# Nanobody mutations against a bacterial RNA polymerase

Target, RNA polymerase from Bacilli (possibly a single domain): MKIAFKELRKTPFEVKASVKNLKKTYKIQLKLANLQEMFSEDVSDKVDQEVEKTEEEQLKEEIAKNQRNITKTEKAMEGLDSVTEYVVDMLKLKESEADKLEELSQEEVMAIAQRLNMRLMGMTEAEIEETLAESDDDEGLE

Starting nanobody: QVQLVESGGGLVQAEGSLRLSCLVSGDVFSWIALGWYRQAPGKQREFVARIFSFGLTNYADSVRGRFTISKDNSKKTLYLQMGSLQPEDTAVYYCRLSTRDSYWGQGTQVTVSS

In silico complex, binder last:
């Protein structure tokens, strides 16, 4: 199939809807699910007790919170790197095109991958545009 | 065979919060998006929020900033965190799975009293 990403180059890319390419698309979605999407917070009911905490306990809680935020950021970066590699591989980007991809926002990179997925699933460009529209009103009619 | 089961609805006071859940069972190999829709009595069903397989989200303007859609793939669960609830948010909320086809849950009632 042919798919256009003018942010990367003027001419359309050629991507086969092969079993190989479908498996690559499934694998990246599984990887993203494992890395992040939503880290469930444990059921912590630890409480929001109005418990007096020592200065040491407060510091330990702050350190643990900071470590969780660092880990979350590392997983988000790994996820973005993985999707970037997926796009480079699926579109067979030349070095100059991959450089352009690296300059896009995270949202733009994810949108490219999402459109690839939809086209590989057999959706037409019209169906994709309808699905990606952010309008709330028109989707209730069909 | 795909099944969707919503839960978490109920009665809540205005300005309150509520979290809806939707358990998605069955093979979701080909899913594209998960979403929430709502229908108030006498009105058409309207879009509330959607999350795509690669994590992009869309919100209706009426809920943007107040509601947050999320999913947990390990639990096969879609969530809608609803904050700053108002009486006009009163409706039956439906979970939807989009593949090349659409699958709908049975809905859960949310009632916001003033």

The site was largely helical. In the binder's CDR2, Phe54 lay among target Ile28, Gln29, Leu32, Ala113, Gln114 and Asn117, while binder Ser53 hydrogen-bonded to the last two. CDR1 Ile32 rested against target Met118 and Met123. Numbering is sequential along each chain and follows no antibody scheme.

All structures and effects on binding were computed, and none was tested experimentally. Each mutant was built on and compared with the reference, the best design so far.

## CDR2 and its neighboring loops

Ser53Asn/Asn58His/Arg100Ile scored far below the starting design. Ser53 had bonded to target Gln114 and Asn117, Asn58 had grazed target Leu132, and CDR3 Arg100 had formed a salt bridge with target Glu127, which isoleucine cannot do. The mutant had no reliable pose, so the cause remained unresolved.

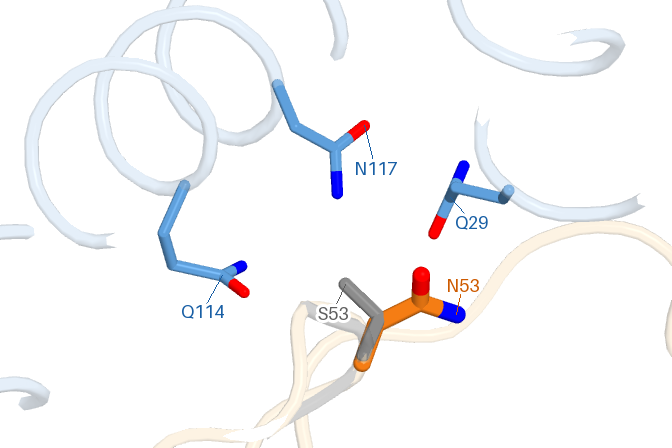
Ser53Asn overlaid on the earlier pose near target Gln29, Gln114 and Asn117, with the old side chain gray, the new one orange and target residues blue. These views use one predicted model apiece and draw its polar contacts as dashes; only those that persist from model to model count as bonds in the text.

Arg50Glu/Phe54Tyr was predicted to be severely damaging. Arg50 had donated hydrogen bonds to the target backbone at Thr131 and Ala133, a role glutamate cannot fill, and tyrosine added a hydroxyl to the closely surrounded Phe54 ring. Either could explain why the mutant's placement was uncertain.

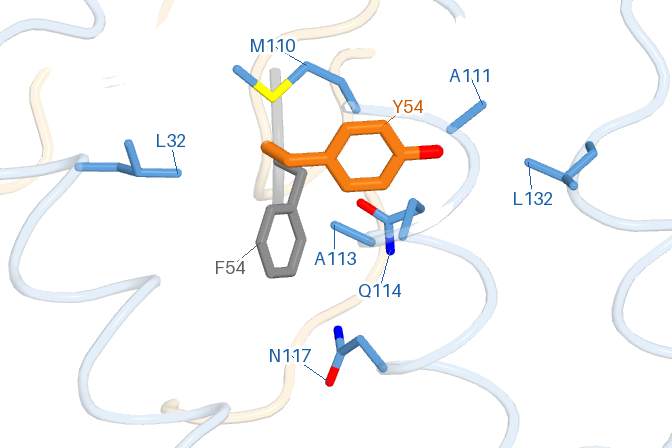
Phe54Tyr overlaid on the earlier pose, among target Leu32, Met110, Ala113 and Gln114.

## CDR1 and the adjoining CDR2 tip

Ile32Tyr scored far below the reference. Isoleucine had packed against target Met118 and Met123, and this mutation alone left no credible complex. A large ring with a polar tip probably fitted poorly against those methionines.

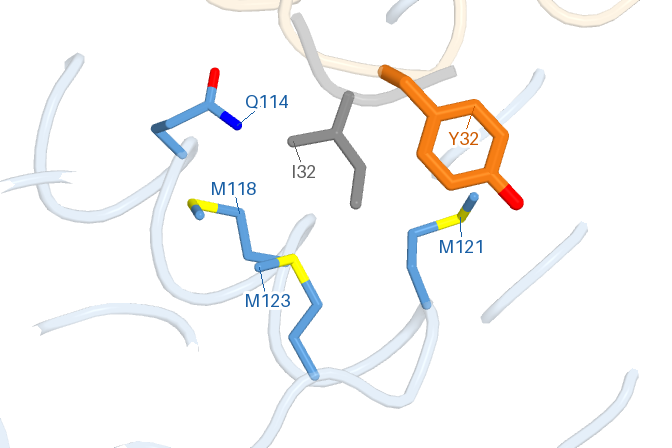
Ile32Tyr beside target Gln114, Met118, Met121 and Met123.

Phe29Met was predicted to be strongly advantageous and became the reference. Phenylalanine had only brushed target Tyr26, whereas methionine packed against it. Binder Ser30 also gained contact with target Met121, and the binder's Trp31 backbone bonded to target Gln29 and Asn117. The flexible side chain may have let the whole loop settle closer.

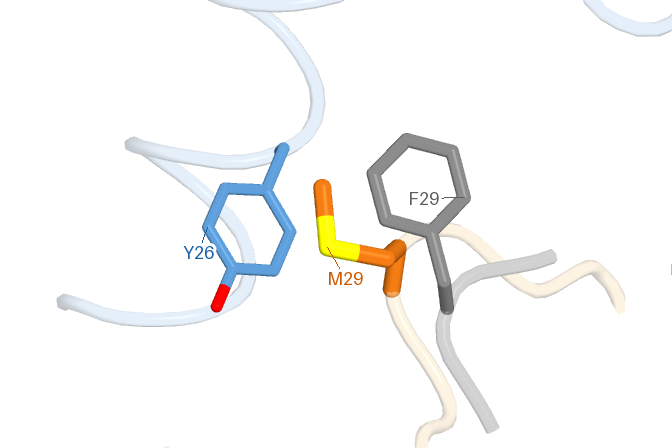
Phe29Met beside target Tyr26.

Ile32His/Phe54Ser fell far below the new reference. Ile32 had touched target Met118, Met121 and Met123, and Phe54 had occupied a pocket including target Ile28, Leu32 and Val83. More polar residues plausibly weakened both hydrophobic patches, though no dependable pose emerged to show it.

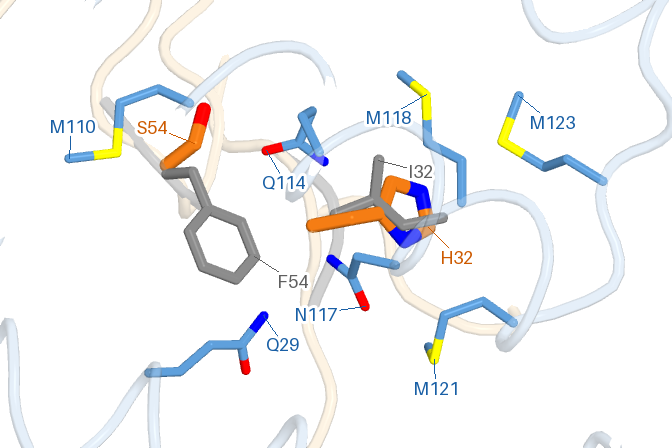
Ile32His/Phe54Ser overlaid on the earlier pose, near target Gln29, Gln114, Met118 and Met121.

For Ile32Val/Ser53Tyr, the prediction was a large loss. Valine kept target Met118 and Met121 but exchanged Met123 for Asn117. Tyrosine packed against target Gln29 and Leu32 and bonded to the Gln29 backbone, giving up serine's side-chain bonds to Gln114 and Asn117. Binder Phe54 lost target Gln29 and binder Leu56 lost target Met110, suggesting that the added bulk disturbed CDR2.

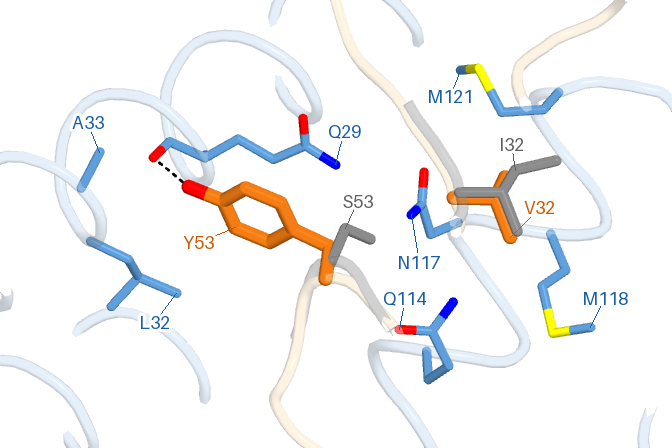
Ile32Val/Ser53Tyr among target Gln29, Leu32, Gln114, Asn117 and Met118.

Ser30Met/Asn58Ser scored above the reference, and both mutations were carried forward. Where Ser30 had reached only target Met121, methionine also covered Leu22, Thr25 and Tyr26. Binder position 58 loosened its contact with target Ser135. The wider nonpolar packing was the likelier benefit, but neither mutation was tried alone.

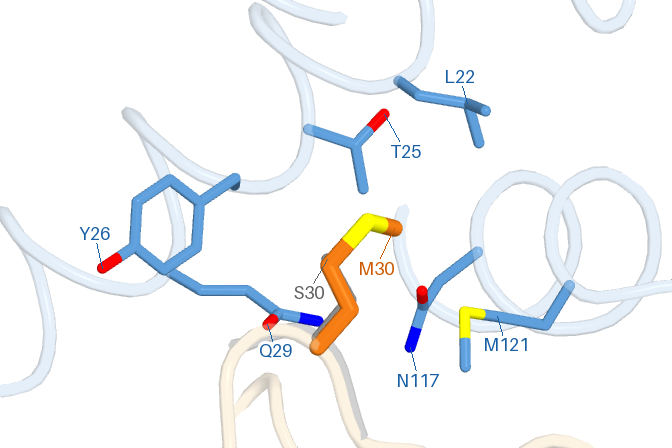
Ser30Met near target Leu22, Thr25, Tyr26 and Met121.

## Along CDR2 and across to the other loops

Thr57Ile was predicted to be tolerated, scoring level with the reference, and was not kept. Neither side chain made lasting contact with the target, consistent with the lack of effect.

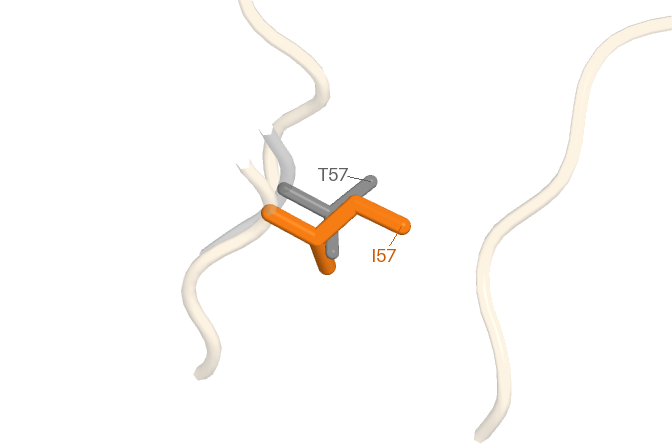
Thr57Ile, with no target residue near enough to draw.

Ser53Pro/Leu56Tyr/Tyr59Asp scored far below the reference. Proline, which has neither a hydroxyl nor a backbone NH, touched target Gln29 but lost serine's bonds to Gln29, Gln114 and Asn117. Tyr56 abandoned leucine's packing against target Glu107, Met110 and Ala111, while binder position 59 stayed marginal. Binder Phe54 also lost its backbone bond to target Gln114, so the disruption apparently spread along the loop.

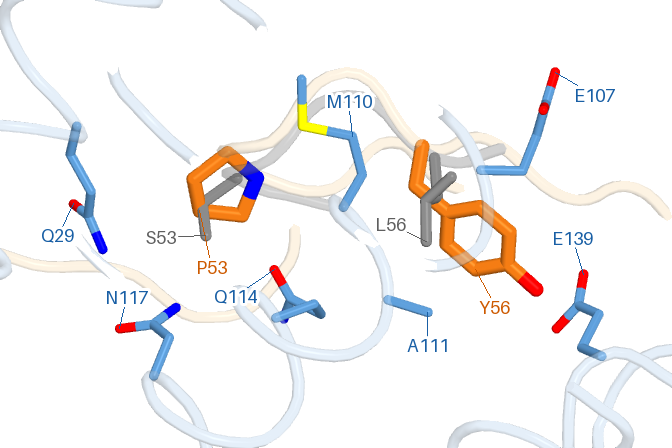
Ser53Pro/Leu56Tyr near target Gln29, Glu107, Met110 and Gln114.

Ile32Trp/Phe54Val/Leu56Val was predicted to be highly damaging. Tryptophan retained the target methionines and added Thr131, but Val54 no longer reached target Ile28 or Val83, and Val56 made only glancing contact. The pose shifted, and binder Ser53 lost its bonds to target Gln114. Valine may simply have been too short to replace either residue.

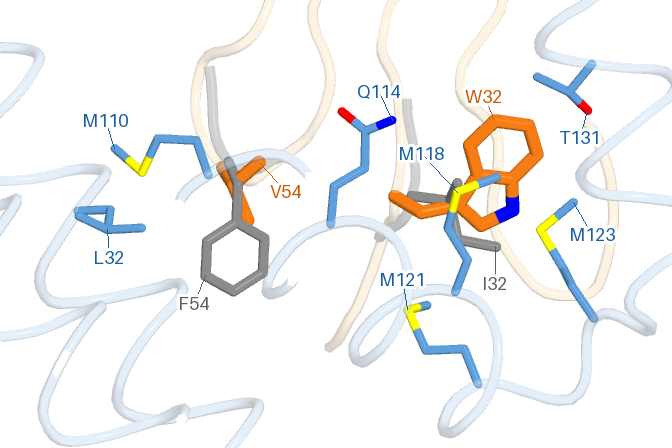
Ile32Trp/Phe54Val among target Leu32, Gln114, Met118, Met123 and Thr131.

Ser53His/Arg100Phe came out far below the reference and could not be placed reliably. Histidine put a ring where the small serine had bonded to three target amides, and phenylalanine could not reproduce Arg100's hydrogen bond to the target Met121 backbone. Either might have been responsible.

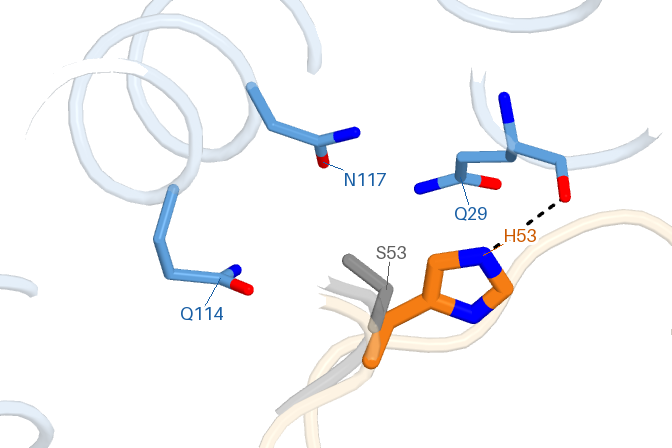
Ser53His beside target Gln29, Gln114 and Asn117.

With Arg50Ser/Ser53Tyr, the predicted damage was large and the pose undetermined. Arg50 had bonded to the target Thr131 backbone and paired with Glu134, but serine lacks its reach and charge. Tyr53 may again have upset the bonds to target Gln114 and Asn117.

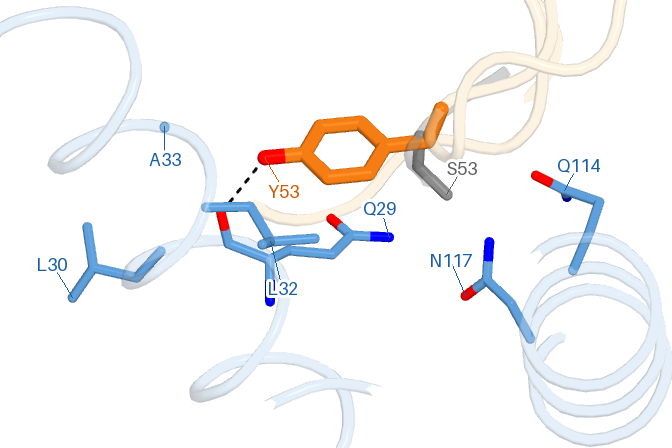
Ser53Tyr near target Gln29, Leu32, Gln114 and Asn117.

Phe52Arg/Phe54Gln scored far lower than the reference, with no trustworthy complex. Phe52 had lain against target Gln114, Met118 and Thr131, beside the Phe54 pocket. Exchanging both rings for charged or polar groups presumably sacrificed hydrophobic burial.

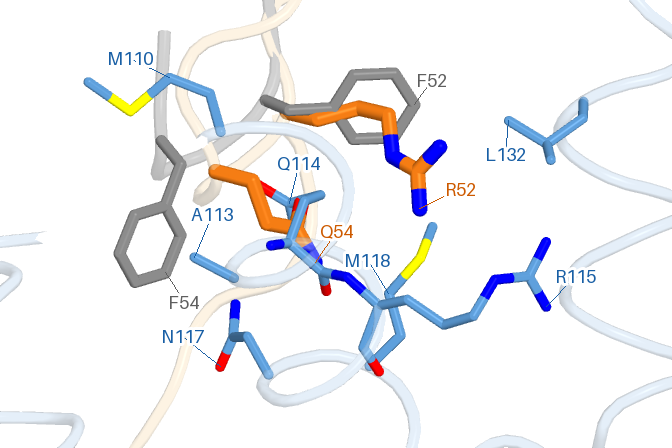
Phe52Arg/Phe54Gln overlaid on the earlier pose, near target Met110, Gln114, Arg115 and Met118.

Phe54Asn/Leu56Arg was predicted to be very damaging. Leu56 had packed beside target Glu107, which arginine might in principle attract, but no clear binding mode was found. A small amide at binder position 54 was probably a poor match for target Ile28, Leu32 and Val83.

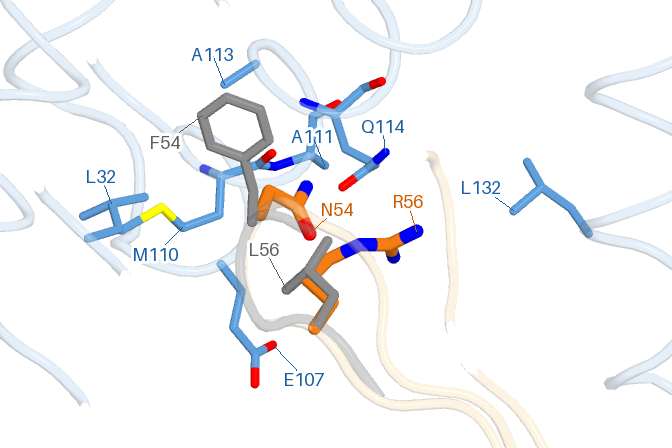
Phe54Asn/Leu56Arg overlaid on the earlier pose, near target Leu32, Glu107, Met110 and Gln114.

Met29Leu/Arg50Tyr/Phe54Asn dropped far below the reference. It altered the binder's partners for target Tyr26, Glu134 and the hydrophobic pocket at once. With the resulting pose uncertain, it revealed little about leucine at position 29.

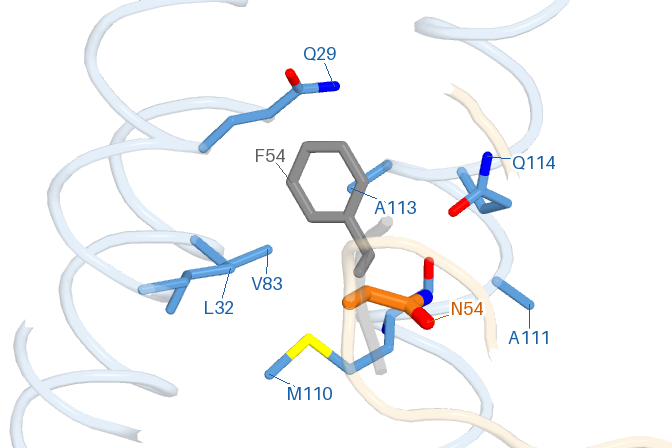
Phe54Asn overlaid on the earlier pose, among target Gln29, Leu32, Val83 and Ala113.

## The three loops and the target's acidic helix

Met30Ile/Phe52Pro/Ser98Lys was predicted to be advantageous and became the reference. Ile30 kept target Thr25, Tyr26 and Met121, trading Leu22 for Gln29. Pro52 only skimmed target Gln114, and CDR3 Lys98 grazed target Thr131 where serine had made no stable contact.

The pose shifted, moving binder framework residues Tyr37 and Phe47 from target Glu134 to Asp138, while binder Arg50 formed salt bridges with target Asp138 and Glu139. This rearrangement may have outweighed the lost ring packing, although no single mutation could be credited.

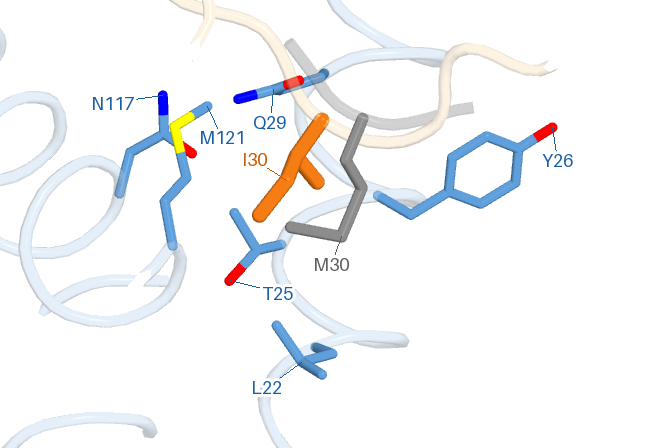
Met30Ile near target Leu22, Thr25, Tyr26, Gln29 and Met121.

Ile32Gln/Arg50Gly/Phe54Leu scored far below this reference and adopted a different pose. Gln32 bonded to target Gln114 but left the methionines, and Gly50 lost both salt bridges. Leu54 kept target Leu32 but otherwise packed against Phe39, Ala76, Gly79 and Leu80. Changing three anchors together apparently left too little to hold the earlier orientation.

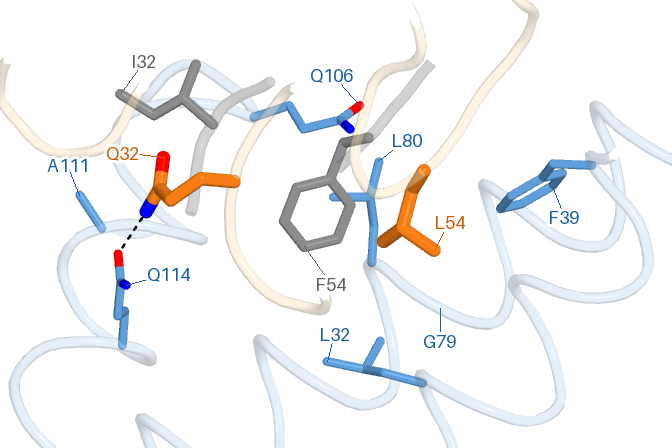
Ile32Gln/Phe54Leu with the old binder overlaid on the new pose, near target Leu32, Phe39, Leu80 and Gln114.

Thr99Arg, in CDR3, scored about the same as the reference and was not retained. Both side chains made only slight contact with target Met121. A hydrogen bond between binder Asn73 and target Glu37 disappeared without evident cost.

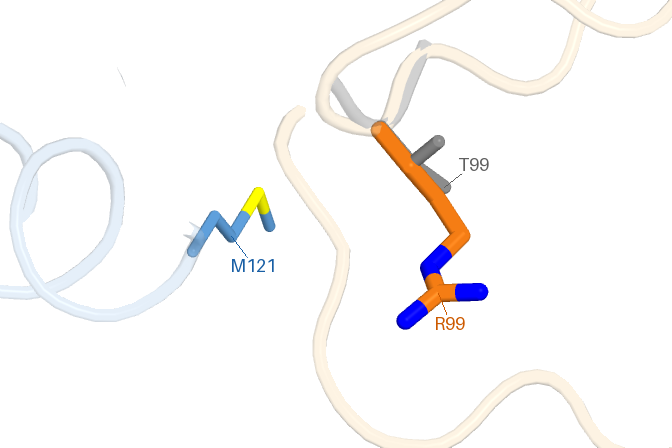
Thr99Arg near target Met121.

## The whole interface

The best design carried Phe29Met/Ser30Ile/Phe52Pro/Asn58Ser/Ser98Lys. It scored far above the start, and its interface was modeled with confidence.

Final nanobody: QVQLVESGGGLVQAEGSLRLSCLVSGDVMIWIALGWYRQAPGKQREFVARIPSFGLTSYADSVRGRFTISKDNSKKTLYLQMGSLQPEDTAVYYCRLKTRDSYWGQGTQVTVSS

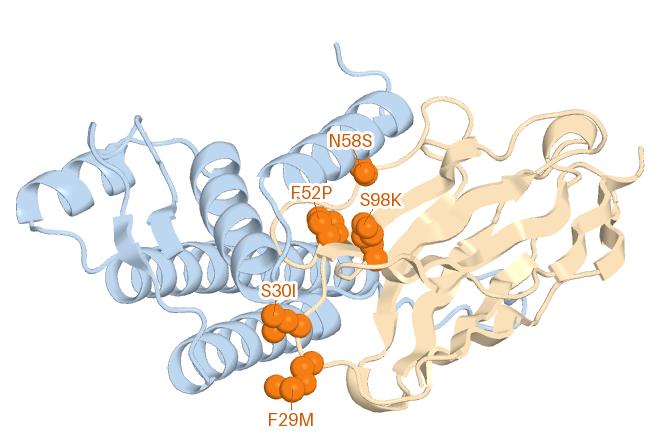
The final complex, with the target pale blue, the binder pale orange and side chains that differ from the start as orange spheres.

The predictions favored two hydrophobic anchors on the binder: Phe54 in the pocket around target Ile28, Leu32, Val83 and Ala113, and Ile32 against target Met118, Met121 and Met123. Beside them, they favored a small hydrogen-bonding serine at binder position 53, facing target Gln114. In CDR1, flexible Met29 against target Tyr26 gave the only gain traced to one mutation, and nonpolar methionine or isoleucine at binder position 30 accompanied the others.

The target's acidic edge was matched by binder arginines: Arg50 with Asp138 and Glu139, Arg96 with Glu134, and Arg100 with Glu127. Binder position 52 did not require a ring in the final context, and positions 57 and 99 tolerated the mutations tried.

The predictions disfavored tyrosine at binder position 32. They also disfavored every mutant that otherwise replaced Ile32, enlarged Ser53 or made it proline, replaced Phe54, or removed Arg50 or Arg100, although those mutations were only seen in combinations.